A phenylalanine on a helix of YybR, a putative HTH-type transcriptional regulator from Actinomycetes, stood out in the target site, among arginines, a lysine, a glutamate and several small side chains. The binder was a 69-residue minibinder, and each trial mutated the parent sequence, meaning the best design up to that point. All structures and changes in binding came from computation, and none was measured.

Target sequence: MSDPVWNVMLATCPSRTSLARVANKWTAMIVIALSDGAARFGAIRDRVGGISAKVLAETLRDLERDGLLTRKAYDEMPPRVEYDLTPLGLTLREPLTALGRWAETHIAEVLAARDEYDRR

Starting binder sequence: SLEEDILYIFQTYTPSQIGEKLADLYEARGFVDAPDFILDVIEFQKKYGYDEDIVEKILEDFLDEFERR

Predicted structure:
Amino acid sequence: MSDPVWNVMLATCPSRTSLARVANKWTAMIVIALSDGAARFGAIRDRVGGISAKVLAETLRDLERDGLLTRKAYDEMPPRVEYDLTPLGLTLREPLTALGRWAETHIAEVLAARDEYDRR
Amino acid sequence: SLEEDILYIFQTYTPSQIGEKLADLYEARGFVDAPDFILDVIEFQKKYGYDEDIVEKILEDFLDEFERR
């Protein structure tokens, strides 16, 4: 009859699985790193400071499985593969950039609050 | 098999050499995408019980060698 009503506040809603995926900090950083265009595995690793090879490989596979990025093959010798955001993945650029900006803007306040809590 | 070739490399070479040998194997096996190979090495590490931190350093060496080529 009507389209399903997706609601992340409902325990059975599958939108929760997508929310959990994109709430991962590595997902946010990878999406931001790819926002200006396709990149090779090594370039993504260098842009996302501190990510391990294992975590990057696992996260790229998960994002590809969810349709958020895709591999691009280049007609070179030897062939080269880059990763690029799909149109669906690009819809995450704005919200994840906003979250990153919030974190950068407010980290001093968060650290101060944390230090006060830890002195208790 | 790929697993046997990886095992041979881990048993034959020092940790500082293994990354380069994995890059050689990667090319010889015709891989075109580092993540698939990296995940294969991770499964190998789990199966044979190799130290996770040591294998991560080896994979970083592999990626550095791979990018140089």

## Trial 1: Positions 56 and 60

With glutamate 56 to lysine and glutamate 60 to aspartate, both in the binder's fourth helix, interaction with the target was predicted to be disfavoured. Neither the starting design nor this variant could be placed reliably on the target, so contacts offered no explanation.

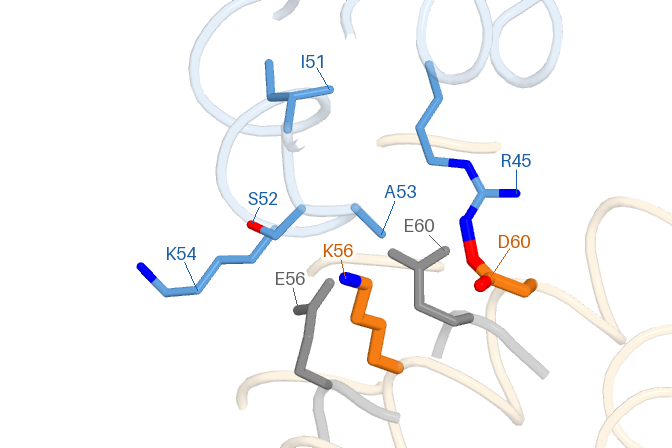
Glutamate 56 to lysine and glutamate 60 to aspartate, with old side chains gray, new ones orange, and target Arg45, Ser52, Ala53 and Lys54 blue. Throughout, dashed lines are the polar contacts of just the one model drawn; only those that persist from model to model count as bonds in the text.

## Trial 2: Positions 34 and 60

Alanine 34 to proline, in the third helix, together with glutamate 60 to aspartate, was predicted to strengthen binding. The binder now took a well-defined position, with Pro34 against target Phe41 and Asp60 forming a salt bridge and a backbone hydrogen bond with target Arg45. Proline may have steadied the start of its helix, but neither mutation was tested alone. Both were carried forward.

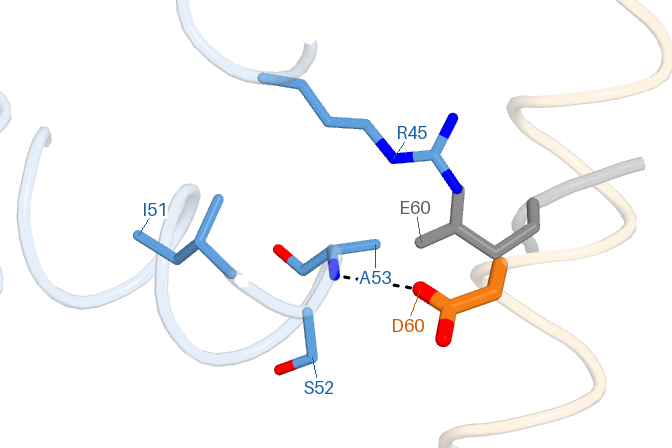
Glutamate 60 to aspartate, with target Arg45, Ile51, Ser52 and Ala53.

## Trial 3: Position 67

For glutamate 67 to isoleucine, late in the fourth helix, predicted binding moved upward. The glutamate had paired with target Arg45 but also lay near the negative charge of target Asp46. Isoleucine rested against target Gly42, and relief of that repulsion plausibly helped. Elsewhere, binder Asp33 gained contacts with target Arg61 and Arg71, and binder Pro35 with Arg61. The mutation was kept.

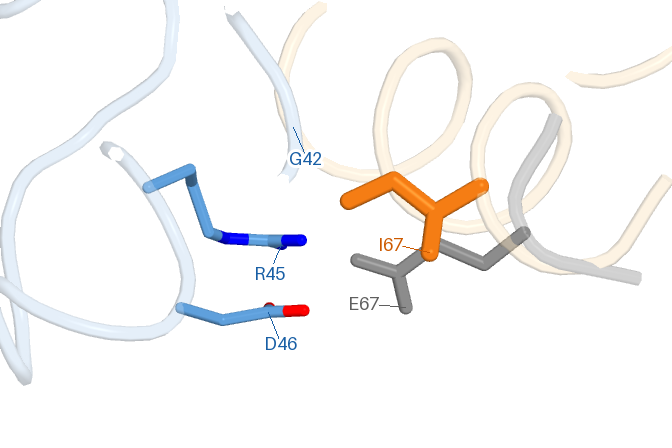
Glutamate 67 to isoleucine, with target Gly42, Arg45 and Asp46.

## Trial 4: Position 32

With valine 32 to isoleucine, in the loop before the third helix, modelled binding held about steady versus the parent sequence. Valine touched target Pro79, and the longer isoleucine also reached target Val81. The extra nonpolar contact apparently added little, and valine stayed.

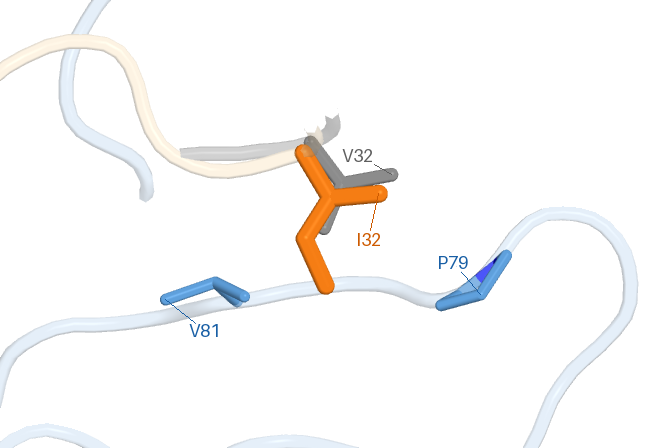
Valine 32 to isoleucine, with target Pro79 and Val81.

## Trial 5: Position 33

Aspartate 33 to glutamine, in the same loop, yielded a much looser predicted binder. Aspartate had formed salt bridges with target Arg61 and Arg71, hydrogen-bonded to target Tyr83 and lain against target Val81. Glutamine kept only the Val81 contact, while binder Pro35 and Asp36 both lost hold of Arg61. The longer, neutral side chain seemed to fit this polar cluster poorly.

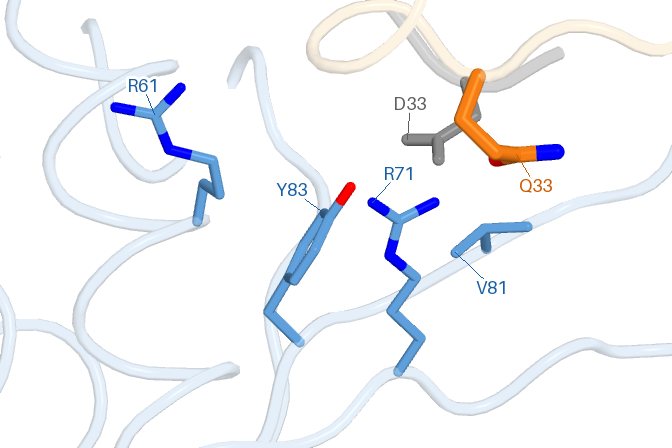
Aspartate 33 to glutamine, with target Arg61, Arg71, Val81 and Tyr83.

## Trial 6: Position 33 again

Aspartate 33 to asparagine gave a binder expected to be on par with the parent sequence. The same arginine contacts disappeared as with glutamine, but asparagine preserved the hydrogen bond to target Tyr83 along with the Val81 contact, and binder Ile42 gained contact with target Glu58. This suggested that length and hydrogen-bond geometry mattered more here than charge. Aspartate was retained.

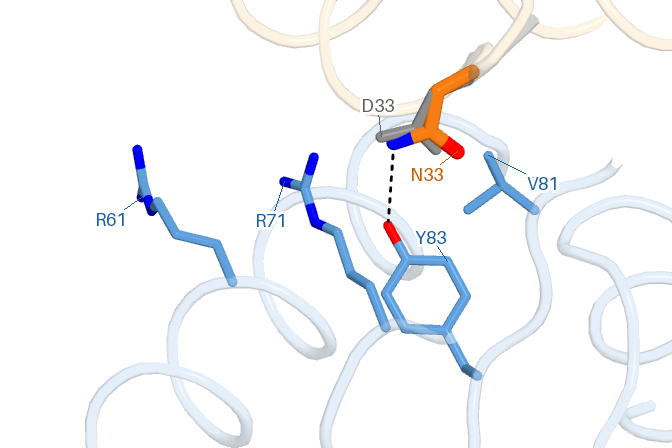
Aspartate 33 to asparagine, with target Arg61, Arg71, Val81 and Tyr83.

## Trial 7: Positions 36 and 64

With aspartate 36 to serine in the third helix and aspartate 64 to glutamate in the fourth, the computed interaction was less favourable. Asp36 had bridged target Arg61 and Arg71, whereas serine made no lasting contact, and binder Asp33 and Pro35 also parted from Arg61. Position 64 paired with target Arg45 either way. Serine was therefore the likelier cause, although the trial did not separate the two.

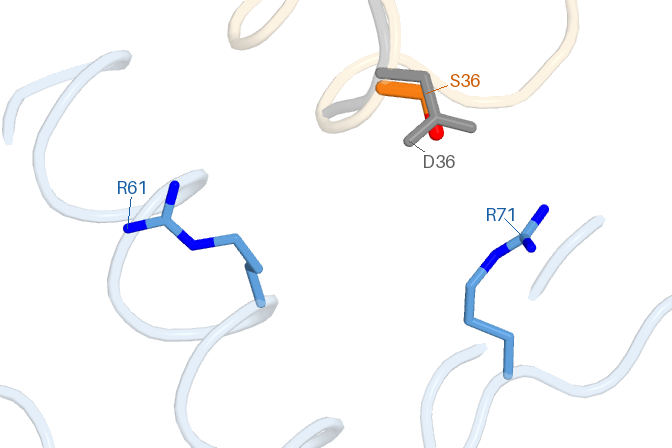
Aspartate 36 to serine, with target Arg61 and Arg71.

## Trial 8: Position 17

Glutamine 17 to glutamate, in the second helix, was predicted to leave binding essentially unchanged. Neither side chain engaged the target consistently, so the added charge presumably had no partner there. Glutamine stayed.

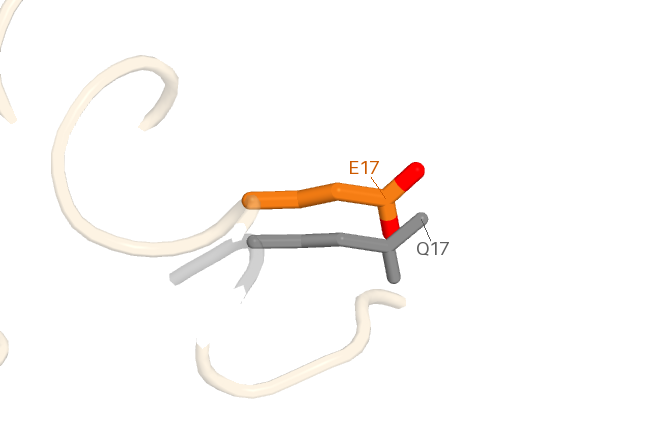
Glutamine 17 to glutamate, with no target residue near enough to be drawn.

## Trial 9: Position 36

For aspartate 36 to valine, the predicted direction of binding was downward. Valine only grazed target Arg71, giving up the salt bridges to it and Arg61, and binder Asp33 and Pro35 again lost their Arg61 contacts. Taken with the serine variant, this suggested that the arginine pair favoured a carboxylate here.

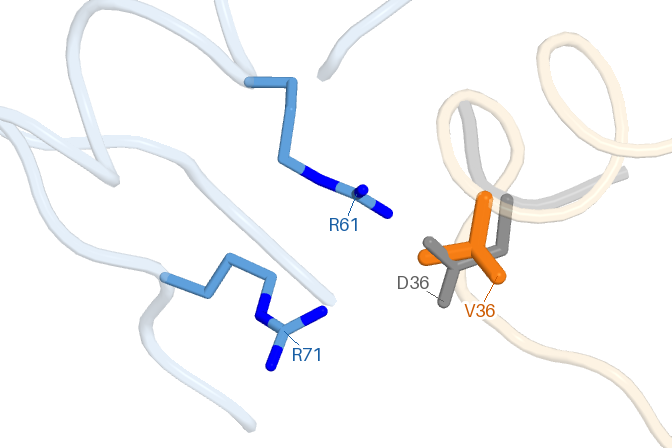
Aspartate 36 to valine, with target Arg61 and Arg71.

## Trial 10: Position 63

Leucine 63 to arginine, in the fourth helix, yielded far weaker modelled binding. Leucine had nestled against target Phe41, Arg45 and Ala53, while the variant had no dependable placement. A long, positive side chain was probably hard to accommodate in a partly nonpolar spot beside Arg45.

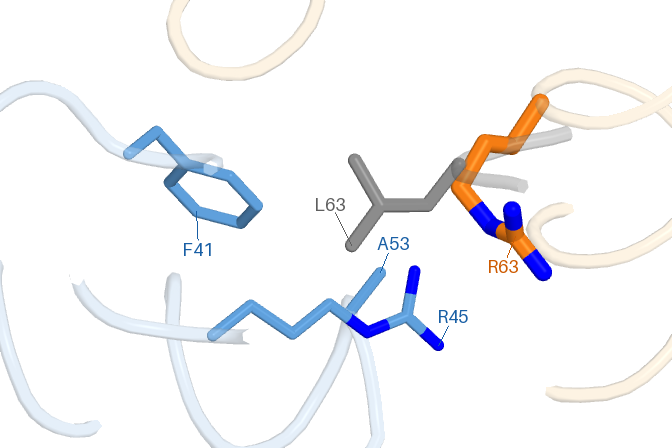
Leucine 63 to arginine, with target Phe41, Arg45 and Ala53.

## Trial 11: Position 35

Proline 35 to alanine, early in the third helix, was expected to make a better binder than the parent sequence. Alanine kept proline's contacts with target Phe41 and Ala57 but not Arg61, and binder Asp33 lost its salt bridge to Arg61 and its packing against target Arg71. These losses did not explain the gain; perhaps replacing the second of two consecutive prolines eased the backbone. The mutation was carried forward.

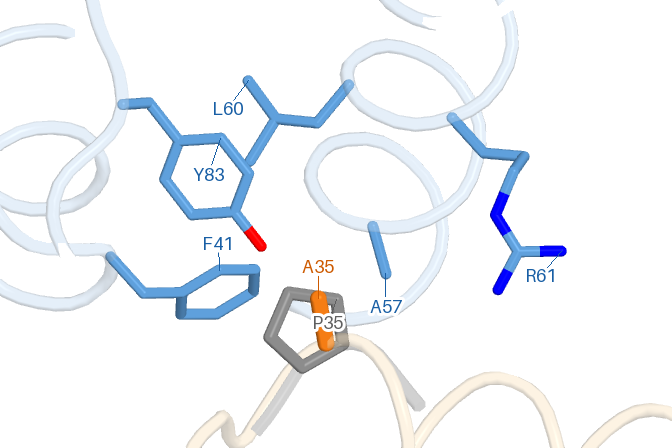
Proline 35 to alanine, with target Phe41, Ala57, Leu60, Arg61 and Tyr83.

## Trial 12: Position 63 again

Under leucine 63 to alanine, the predicted interaction was largely unaffected. Alanine still touched target Arg45 but no longer reached Phe41 or Ala53, while binder Asp60 regained a salt bridge to Arg45, possibly compensating. The position evidently tolerated a smaller side chain far better than arginine. Leucine remained.

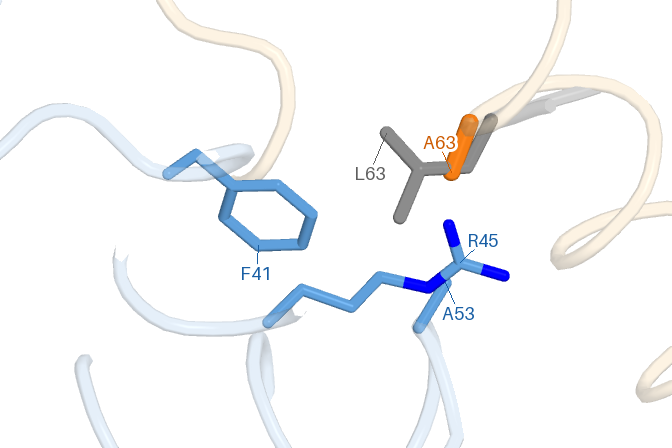
Leucine 63 to alanine, with target Phe41, Arg45 and Ala53.

## Trial 13: Position 67 again

Isoleucine 67 to glutamate, restoring the starting residue, was predicted to weaken binding. Glutamate kept the contact with target Gly42 and added a salt bridge to target Arg40, and binder Asp60 paired with target Arg45, but binder Glu56 lost its packing against target Lys54. As in trial 3, isoleucine outranked a salt-bridging glutamate, perhaps because an acid sat poorly near target Asp46.

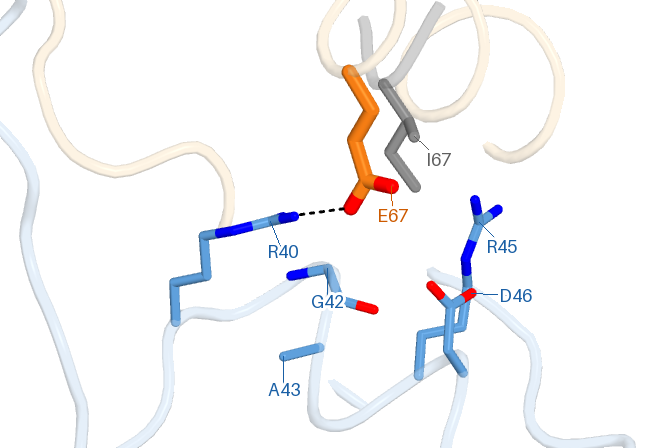
Isoleucine 67 to glutamate, with target Arg40, Gly42, Arg45 and Asp46.

## Trial 14: Positions 38 and 60

With isoleucine 38 to phenylalanine and aspartate 60 to glutamine, computed binding deteriorated sharply versus the parent sequence. From the third helix, Ile38 had fitted against target Phe41, Ala53 and Ala57, while Asp60 had touched target Ser52 and hydrogen-bonded to the Ala53 backbone. The variant could not be positioned with confidence. Crowding by the ring, loss of the short carboxylate, or both could have been responsible.

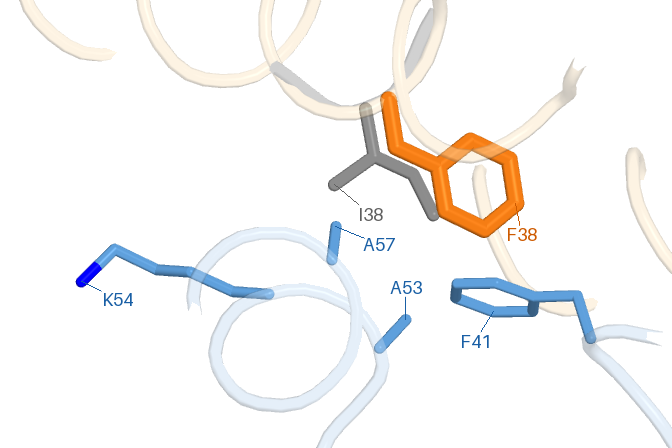
Isoleucine 38 to phenylalanine, with target Phe41, Ala53, Lys54 and Ala57.

## Trial 15: Position 39

Leucine 39 to glutamate, in the third helix, sent predicted binding steeply downward. Leucine had lain across target Ala57, Glu58 and Arg61. Glutamate made only a salt bridge to Arg61, and binder Ala35 lost contact with Ala57. The ion pair probably could not repay the lost packing, especially with target Glu58 nearby.

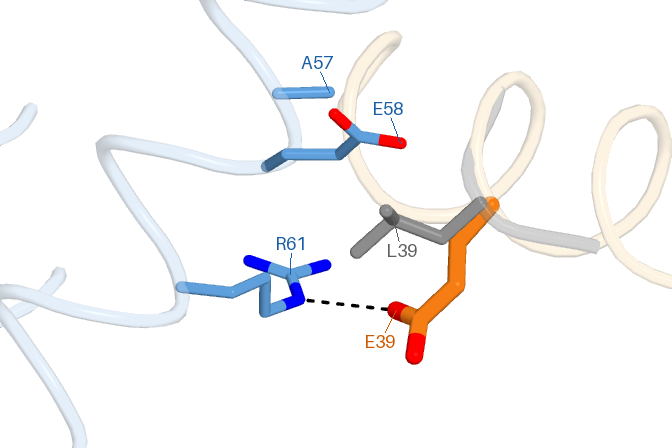
Leucine 39 to glutamate, with target Ala57, Glu58 and Arg61.

## Trial 16: Positions 33 and 42

With aspartate 33 to glutamate in the loop and isoleucine 42 to tyrosine in the third helix, modelled binding fell far below that of the parent sequence. Glutamate preserved the contacts with target Arg71, Val81 and Tyr83. Tyrosine kept isoleucine's contact with target Lys54 but lost Glu58. Binder Glu56 lost its hydrogen bond to target Ser52 and its packing against Lys54, and binder Asp60 left Ser52 while gaining a salt bridge to target Arg45. Either larger side chain might have shifted the binder.

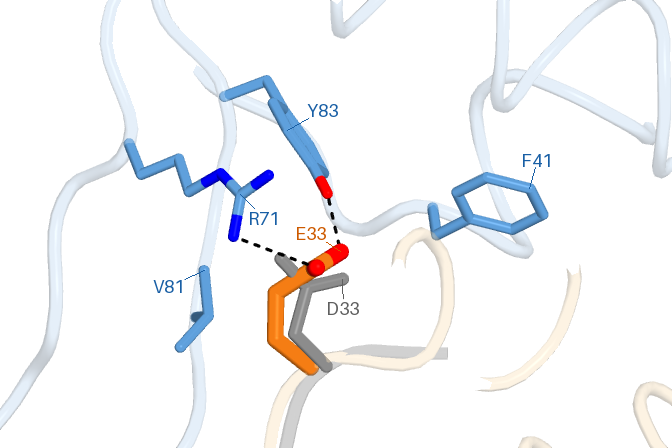
Aspartate 33 to glutamate, with target Phe41, Arg71, Val81 and Tyr83.

## The best design

The best design came from trial 11 and combined alanine 34 to proline, proline 35 to alanine, glutamate 60 to aspartate and glutamate 67 to isoleucine. Its predicted binding ranked far above the start, and its interface was modelled with confidence.

Final binder sequence: SLEEDILYIFQTYTPSQIGEKLADLYEARGFVDPADFILDVIEFQKKYGYDEDIVEKILDDFLDEFIRR

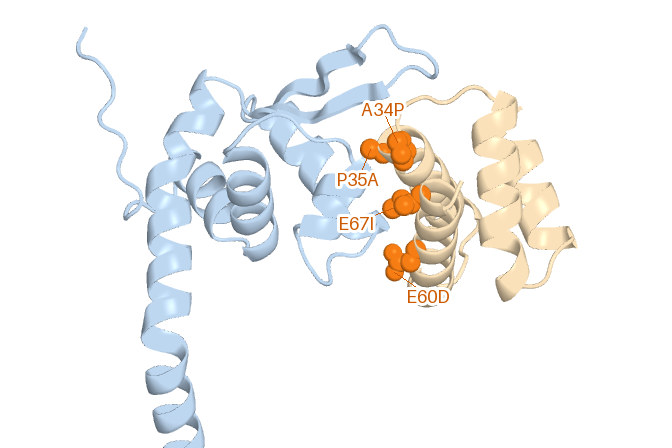
The whole final complex, with the target pale blue, the binder pale orange and side chains that differ from the start as orange spheres.

## What the target wanted

The predictions favoured a nonpolar face on the binder's third helix, with Pro34, Ala35 and Ile38 around target Phe41, and Leu39 and Ile42 along the target helix from Lys54 to Arg61. Beside it, they favoured aspartate at binder position 36 for target Arg61 and Arg71, and aspartate or asparagine at 33 to hydrogen-bond with target Tyr83. Valine and isoleucine served similarly at 32.

On the fourth helix, the acidic Glu52, Glu56, Asp60 and Asp64 met target Lys54, Ser52, the Ala53 backbone and Arg45. Binder position 63 accepted leucine or alanine, and 67 did better with isoleucine than glutamate.

The predictions argued against glutamate at binder position 39, arginine at 63, glutamine at 33 and removal of the acid at 36. Aromatic residues at 38 and 42 were also suspect, although each was tried only alongside another mutation.